Q: The site on this target is a helical surface with two characters: a greasy strip of methionine, isoleucine and valine, and around it a rim of acids, bases and histidines. How can one small binder satisfy both? The sequences are these.

Target, PTS lactose/cellobiose transporter subunit IIA from Lactobacillales: MNDEQVQTVMSIIINAGEARSKSIEAIESIIKNDKKNCEECLKQAHLSLVEAHNDQTKLICLEANESDVELNLITIHSQDHLMTSLVINDLTQEIVKLTEKVNMLETKLNSKL

Starting binder, a nanobody: QVQLQESGGGLVQAGGSLRLSCAASAAISELLLSGWYRQAPGKERAAAAAADAGGNTYAADSVKGRFTISRDNAKNTVYLQMNSLKPEDTAVYYCAAVEGFPNGRGYWGQGTQVTVSS

Here is the predicted structure of the unmutated complex.
Amino acid sequence: MNDEQVQTVMSIIINAGEARSKSIEAIESIIKNDKKNCEECLKQAHLSLVEAHNDQTKLICLEANESDVELNLITIHSQDHLMTSLVINDLTQEIVKLTEKVNMLETKLNSKL
Amino acid sequence: QVQLQESGGGLVQAGGSLRLSCAASAAISELLLSGWYRQAPGKERAAAAAADAGGNTYAADSVKGRFTISRDNAKNTVYLQMNSLKPEDTAVYYCAAVEGFPNGRGYWGQGTQVTVSS
Repeated sequence: MNDEQVQTVMSIIINAGEARSKSIEAIESIIKNDKKNCEECLKQAHLSLVEAHNDQTKLICLEANESDVELNLITIHSQDHLMTSLVINDLTQEIVKLTEKVNMLETKLNSKL
Repeated sequence: QVQLQESGGGLVQAGGSLRLSCAASAAISELLLSGWYRQAPGKERAAAAAADAGGNTYAADSVKGRFTISRDNAKNTVYLQMNSLKPEDTAVYYCAAVEGFPNGRGYWGQGTQVTVSS
């Protein structure tokens, strides 16, 4: 791989991985009713996915500019990391909403005891 | 969760050497990718060197032949040996790692400063 492809592929992998980590941490936080940390983690996950998307765009631009983009396993793996992290982040947002509803119902139940 | 702790940064004269260490809180044999990124003043963070689970290594053209990445699975530590250092290598160096299947999670260290004086 040339240097531009190395930089882009490595950036995709780490930013997608970080977004996945922050998505899971957001869920863990809201389960503990830590809304502040949950919101911070979701923000960080979003920023990492934006960076990974920009890197994906750079990879497409490298190919379009007649750069020799090598099709190899690590490059393909970067795409699966990005896509799976996007899916996890989308589901995370729904899980957070569901958990907030559960937390509210739990609070209402406890207040009637 | 994996925690990454860098060490080994500091001040060195041009032509000198440093070895950076990145201690991981989990088995590094499970990592898809581990390596070092650097951010020079006023520049974007860029990959310096990385290694994958298969033992392949990757390095920026600017550091090829001067920087060597290695792993010690028994100590859960990734090393960056930096030789023939230049003032242009002055940056904050961050350890980064991504877990393999099934977790796929990624982590950054806090960074360590490397300063290369003329």

A: It needs greasy side chains over the strip, polar ones at the rim, and a close fit between them. In the starting design, the binder's Leu33 (CDR1) and Val98 (CDR3) cover the target's Ile13, while its Arg105 (CDR3) reaches the target's Arg20, Ser21 and Ile24. Structures and outcomes here are all computed, taken from a model's judgement of the interface and not from any experiment. Binder residues are numbered straight along the chain, not by an antibody scheme.

Q: Take L33S/G106K first. Leu33 packs on the target's Met10 and Ile13. Gly106, in CDR3, uses its backbone to hydrogen-bond with the target's Gly17 backbone and with Ser21. Is the variant a stronger or a weaker candidate for binding?

A: Much weaker, by prediction. The model finds no dependable placement for either new side chain, so there are no new contacts to read. Serine offers less greasy surface than leucine, and lysine puts a long charged chain where glycine had none. Either could hurt, and the pair can't be separated. The starting design stays the reference.

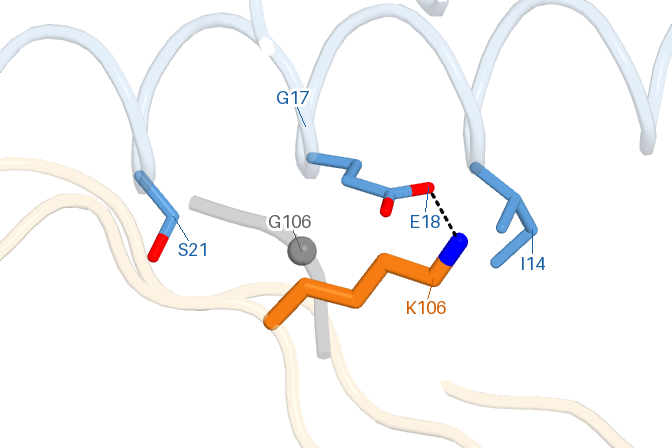
Close-up of G106K, with the old side chain in gray, the new one in orange and the target's Ile14, Gly17, Glu18 and Ser21 in blue. Each close-up shows one of several predicted models, with close polar atoms joined by dashes; the text goes by what most predictions agree on, which may be fewer bonds.

Q: Next is L32E/G104Y. Leu32, in CDR1, packs on the target's His77 and His81. Gly104, in CDR3, only grazes Gly17, Arg20 and His81. Is this a worse binder than the starting design?

A: No, it is predicted to bind better, so both changes are carried forward. Glu32 now hydrogen-bonds to the target's His77 and His81 and packs on His77, while Tyr104 packs on His81. Elsewhere, the binder's Tyr37 gains a hydrogen bond to the backbone of the target's Ser11 and Ala50 packs on Met10, but Tyr58 leaves Met1 and Trp108 loses its hydrogen bond to Glu18. A plausible reason is that an acid suits a pair of histidines better than leucine does, though the tyrosine arrives at the same time and may share the credit.

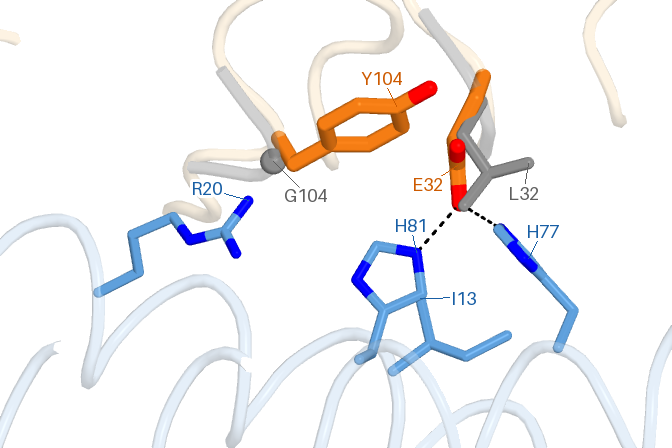
Close-up of L32E and G104Y, with the target's Ile13, Arg20, His77 and His81.

Q: What is the verdict on V98L/N103G/Y104I/G106F, four changes in CDR3? In the best design so far, Val98 packs on the target's Ile13 and Ile14, Asn103 makes a backbone hydrogen bond to Arg20, Tyr104 packs on His81, and Gly106 keeps its backbone bonds to Gly17 and Ser21.

A: Strongly detrimental, in the model's view. The binding arrangement is no longer predicted with any confidence, so the fate of each contact is unknown. Phenylalanine is far bulkier than glycine, which may be part of the trouble at 106, but no single change can be blamed. The glutamate and tyrosine design remains the best.

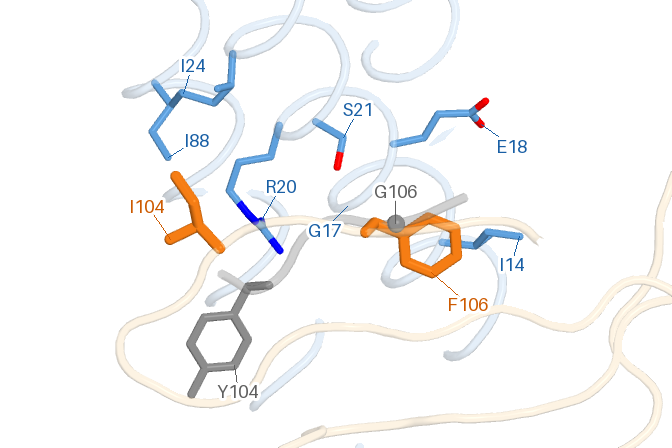
Close-up of G106F and Y104I, with the target's Ile14, Gly17, Glu18, Arg20, Ser21, Ile24 and Ile88.

Q: What is A50W/Y104R/R105Y/G106D likely to do to binding? Ala50, in CDR2, packs on the target's Met10. Tyr104 packs on His81, Arg105 on Ser21 and Ile24, and Gly106 bonds through its backbone to Gly17 and Ser21.

A: Diminish it greatly, according to the prediction. Again the model can't place the new side chains reliably. Tryptophan is much larger than alanine, and aspartate adds both bulk and charge at the glycine position, so crowding is a reasonable guess. The four changes stay entangled, and none is kept.

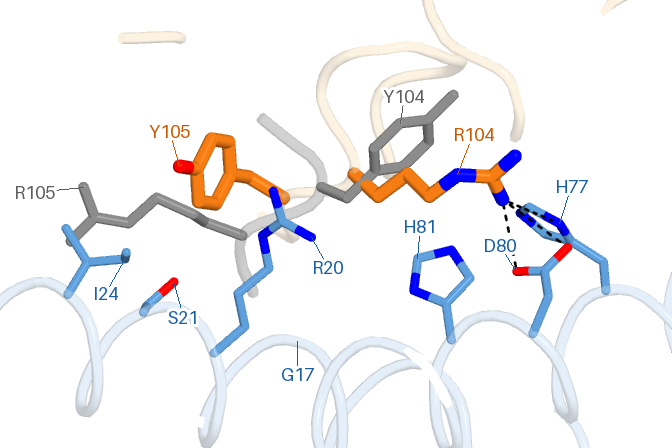
Close-up of Y104R and R105Y, with the target's Gly17, Arg20, Ser21, Ile24, His77, Asp80 and His81.

Q: Now a single change, Y58W. Tyr58, in CDR2, hydrogen-bonds to the target's Asp3 and packs on Asp3, Val6 and Met10. Would the swap destabilise the complex?

A: No, the complex is predicted to be more stable, and Trp58 joins the best design. It packs on the target's Val6 and Met10, while the hydrogen bond to Asp3 disappears. Since nothing else changes, the gain belongs to this swap. Tryptophan's larger aromatic surface probably repays the lost bond on this greasy patch.

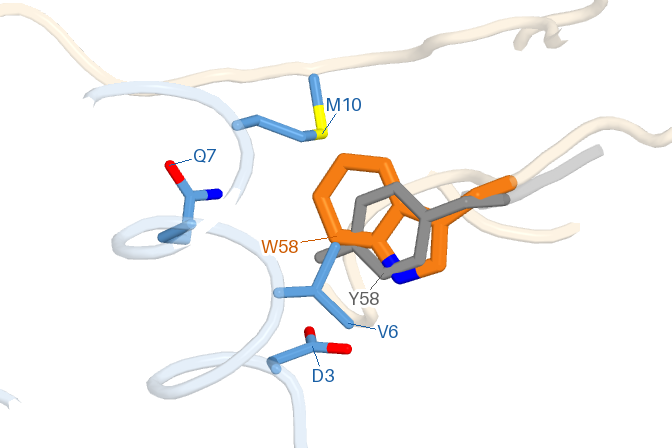
Close-up of Y58W, with the target's Asp3, Val6, Gln7 and Met10.

Q: D52F also stands alone. Asp52, in CDR2, has no steady contact with the target. Is it a gain, a loss or no change?

A: No change of note is predicted, so Asp52 stays. Phe52 comes only marginally close to the target's Met10. Trp58 picks up a hydrogen bond to Asp3 and Asn103 a backbone one to Arg20, yet the overall prediction doesn't move. The slight contact made by the new ring fits that result.

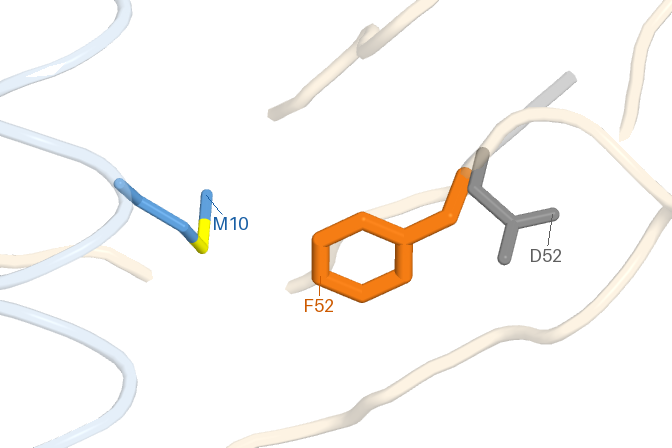
Close-up of D52F, with the target's Met10.

Q: And G100S? Gly100, in CDR3, also lacks a steady target contact. Is the variant a stronger or a weaker candidate?

A: Neither; the two are predicted to be equivalent, and glycine is retained. Ser100 doesn't touch the target steadily either. Asn103 gains a backbone hydrogen bond to the target's Arg20, with no visible benefit overall. A small side chain facing no partner would be expected to matter little.

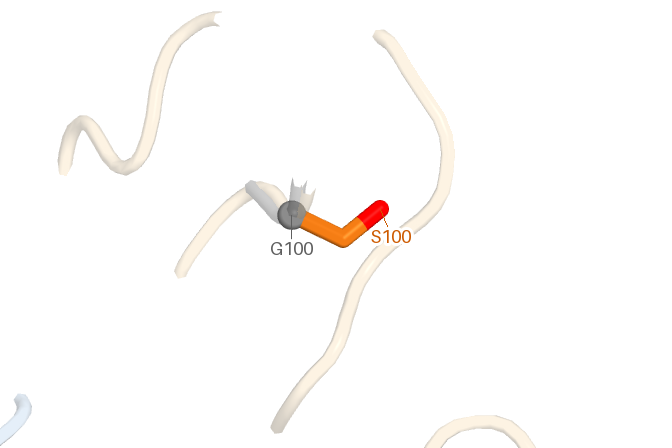
Close-up of G100S, where no target residue is close enough to be drawn.

Q: Consider W58Y/N103S/Y104G/R105K. Trp58 packs on the target's Val6 and Met10, and Asn103 only brushes Arg20. Tyr104 packs on Arg20 and His81. Arg105 packs on Ser21 and Ile24 and forms a salt bridge with Glu28. Does this bind worse than the best design so far?

A: Yes, far worse, on the model's reckoning, and nothing is carried forward. Tyr58 packs on the target's Val6, Met10 and Ile74; Ser103 makes a backbone hydrogen bond to Arg20; Gly104 keeps only faint contacts; Lys105 still packs on Ser21 and Ile24 but loses the salt bridge. Tyr37 and Ala50 also stop packing on Met10, although Tyr37 bonds to that residue's backbone and Trp108 to Glu18. Lost aromatic surface at 58 and 104 is a likely contributor, but the set doesn't isolate it.

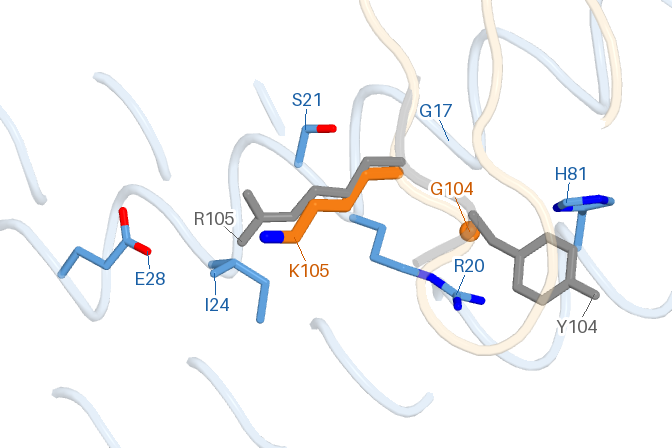
Close-up of R105K and Y104G, with the target's Gly17, Arg20, Ser21, Ile24, Glu28 and His81.

Q: What is the verdict on L33F/A96V/V98L/G106S? Leu33 packs on the target's Met10, Ile13 and Ile14. Ala96, in CDR3, packs on Ile14, Val98 on Ile13 and Ile14, and Gly106 makes its usual backbone bonds.

A: Detrimental, by a plain margin in the prediction, so the best design is unchanged. Phe33 moves to the target's Ile74, Val96 stays on Ile14, and Leu98 packs on Ile13 and His81. Ser106 keeps the backbone bond to Gly17 and adds hydrogen bonds to the backbones of Ile14 and Glu18, and Arg105 also bonds to Ser21. More hydrogen bonds don't rescue it. The larger greasy side chains may fit the strip less well, but the contacts don't settle which change costs most.

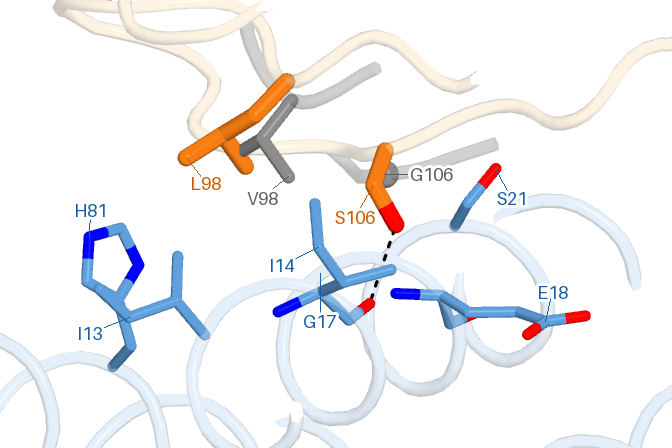
Close-up of G106S and V98L, with the target's Ile13, Ile14, Gly17, Glu18, Ser21 and His81.

Q: What is L33F/A96R/V98E/Y104K likely to do? Leu33, Ala96 and Val98 cover the target's isoleucines, with Leu33 also on Met10, and Tyr104 packs on Arg20 and His81.

A: Diminish binding severely, the model suggests, and all four are dropped. It offers no trustworthy position for the new residues. Arginine at 96 and glutamate at 98 bring charge to a greasy area that has nothing obvious to pair with it, a likely cause, though the other two changes may add to the damage.

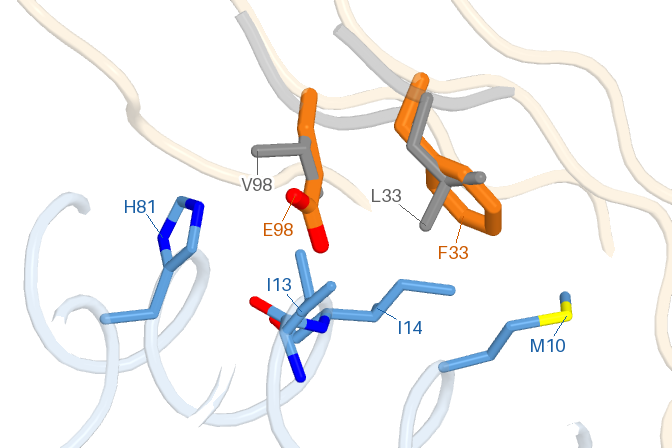
Close-up of L33F and V98E, the variant laid onto the earlier design's pose, with the target's Met10, Ile13, Ile14 and His81.

Q: Would E32L/A50T/W58L/N103E destabilise the complex? Glu32 hydrogen-bonds to the target's His77 and His81 and packs on His77. Ala50 packs on Met10, Trp58 packs on Val6 and Met10, and Asn103 barely meets Arg20.

A: Yes, by a large predicted margin, and the best design stands. Leu32 turns to the target's Ile74, Thr50 has only weak contact with Val6 and Met10, Leu58 packs on Asp3 and Val6, and Glu103 makes a backbone hydrogen bond to His81. Tyr104 gains contact with His77 and a backbone bond to His81, but Ala47 and Asp61 lose their backbone bonds to Gln7 and Asp3, and Arg105 leaves Ile24. Losing the acid beside the histidines and the aromatic at 58 probably both matter, in unknown shares.

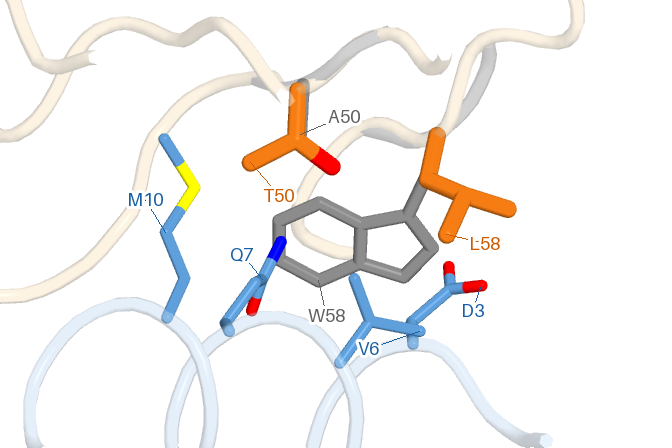
Close-up of W58L and A50T, the old binder laid onto the new pose, with the target's Asp3, Val6, Gln7 and Met10.

Q: Is A59R/Y104W/R105V/G106Q a gain, a loss or no change? Ala59, in CDR2, just grazes the target's Asp3. Tyr104 packs on Arg20 and His81, Arg105 packs on Ser21 and Ile24 and pairs with Glu28, and Gly106 bonds through its backbone to Gly17 and Ser21.

A: A heavy loss, as predicted, with nothing adopted. No believable pose emerges, so even Arg59's possible attraction to the target's Asp3 can't be judged. Valine can't keep arginine's charge pairing with Glu28, and glutamine adds bulk at 106; either may contribute.

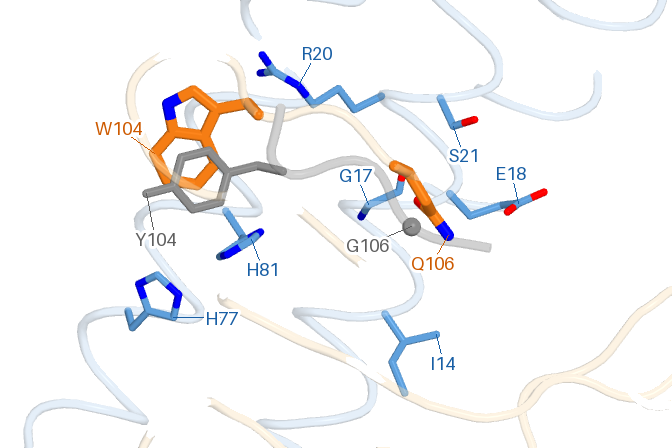
Close-up of Y104W and G106Q, with the target's Ile14, Gly17, Glu18, Arg20, Ser21, His77 and His81.

Q: What about A50I/Y104T/R105K/G106R? The old contacts are Ala50 on the target's Met10, Tyr104 on Arg20 and His81, Arg105 on Ser21 and Ile24 with its Glu28 salt bridge, and Gly106's backbone bonds. Stronger or weaker?

A: Much weaker, it is predicted, and the earlier residues stay. The model leaves the new contacts unresolved. Threonine lacks tyrosine's aromatic ring, and arginine is large and charged where glycine sat, so both are suspects. The combination doesn't say which dominates.

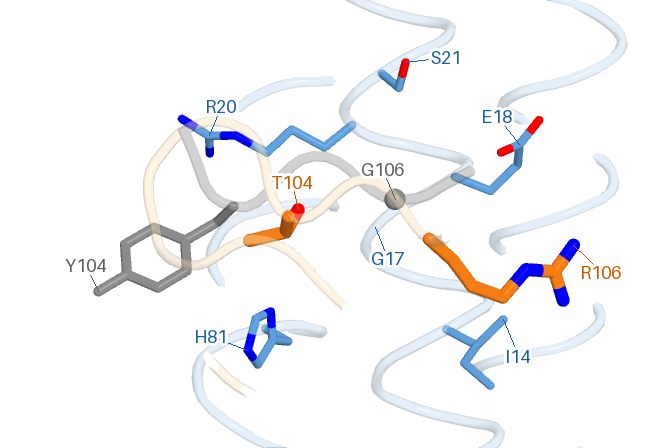
Close-up of Y104T and G106R, with the target's Ile14, Gly17, Glu18, Arg20, Ser21 and His81.

Q: Then A50S/A96G/Y104R/Y107W. Ala50 packs on the target's Met10, Ala96 on Ile14, and Tyr104 on Arg20 and His81, while Tyr107, in CDR3, hardly meets Ser21. Is this a worse binder than the best so far?

A: No, it is predicted to bind about the same, so the best design isn't replaced. Ser50 still packs on the target's Met10, Gly96 only skims Ile14, and Trp107 makes faint contact with Ile14, Glu18 and Ser21. Arg104 keeps the packing on Arg20 and His81 and adds a salt bridge with Asp80. Tyr37 no longer packs on Ile14. The new charge pairing may offset the lost greasy contact.

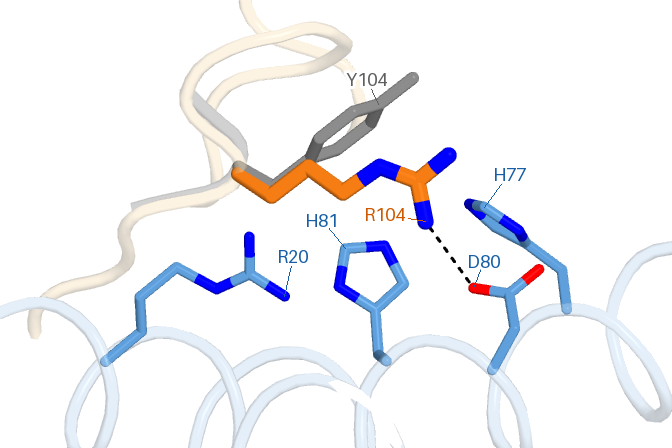
Close-up of Y104R, with the target's Arg20, His77, Asp80 and His81.

Q: What is the verdict on A53I alone? Ala53, in CDR2, has no steady contact with the target.

A: Neutral, as far as the model can tell, and alanine stays. Ile53 doesn't reach the target steadily either. Trp58 gains a hydrogen bond to the target's Asp3 and packing on Gln7, without a net improvement. Extra greasy bulk would be expected to bring little when it meets no partner.

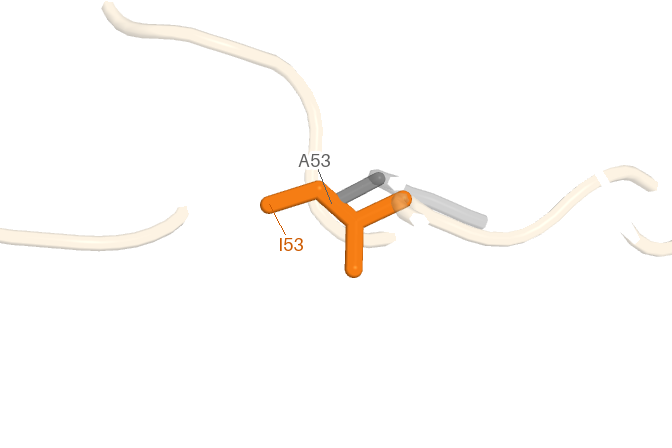
Close-up of A53I, where no target residue is close enough to be drawn.

Q: What is D52F/G100S/N103S/R105K likely to do to binding? Asp52 and Gly100 have no steady target contact, Asn103 brushes the target's Arg20, and Arg105 packs on Ser21 and Ile24 with a salt bridge to Glu28.

A: Enhance it, on the prediction, and all four changes are carried forward. Phe52 now packs on the target's Met10, and Trp58 hydrogen-bonds to Asp3. Lys105 keeps its packing on Ser21 and Ile24 without the salt bridge, Ser103 still only brushes Arg20, and Ser100 remains out of contact. The added aromatic contact at Met10 may help. D52F and G100S are each neutral alone, so the gain comes from the combination or from the two changes not tested singly.

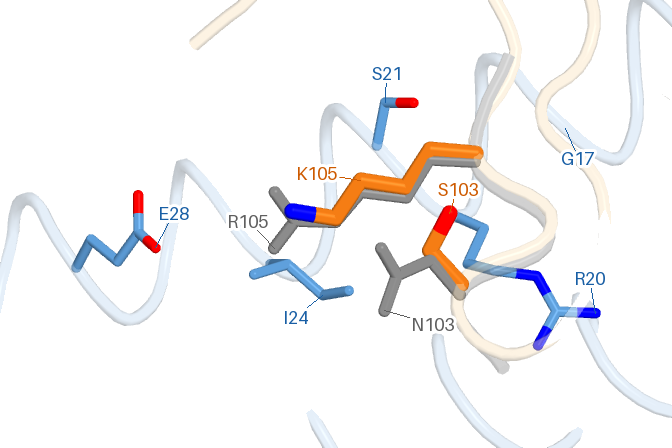
Close-up of R105K and N103S, with the target's Gly17, Arg20, Ser21, Ile24 and Glu28.

Q: Which design ends up as the best, and how does it differ from the start?

A: It is this last one, carrying L32E, D52F, Y58W, G100S, N103S, G104Y and R105K. It is predicted to be a far stronger binder than the starting design, with a confidently modelled interface.

Final binder: QVQLQESGGGLVQAGGSLRLSCAASAAISELELSGWYRQAPGKERAAAAAAFAGGNTWAADSVKGRFTISRDNAKNTVYLQMNSLKPEDTAVYYCAAVESFPSYKGYWGQGTQVTVSS

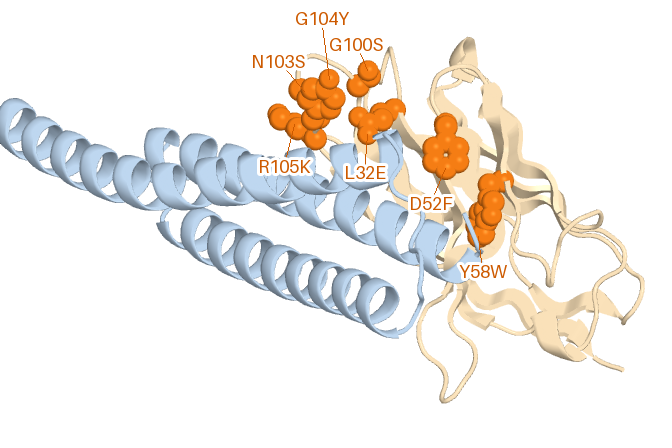
The whole final complex, with the target in pale blue, the binder in pale orange and the side chains that differ from the start as orange spheres.

Q: So what does this target want from a binder?

A: The predictions favor a broad aromatic at 58, over the target's Val6 and Met10; tryptophan beating tyrosine there is the clearest lesson, because it was tested alone. They favor an acid at 32, facing His77 and His81, though it was never isolated. Leu33, Ala96 and Val98 suit the strip around Ile13 and Ile14: larger or charged replacements appear only in losing sets, while glycine at 96 is tolerated in one neutral set. Position 50 is best kept small, with alanine or serine on Met10.

At 104, tyrosine serves well beside Arg20 and His81; arginine appears in one neutral set and one losing set. At 105, a long basic chain that packs on Ser21 and Ile24 seems enough, since lysine features in the best design despite losing the Glu28 salt bridge. Gly106 is best left alone: every replacement, from serine to phenylalanine, falls in a losing set, though always with company. Framework contacts deserve protection too, notably the backbone bonds from Ala47 to Gln7 and from Asp61 to Asp3. Above all, avoid bulk at 106 and unpaired charge over the isoleucines, and don't expect much from positions that never reach the target.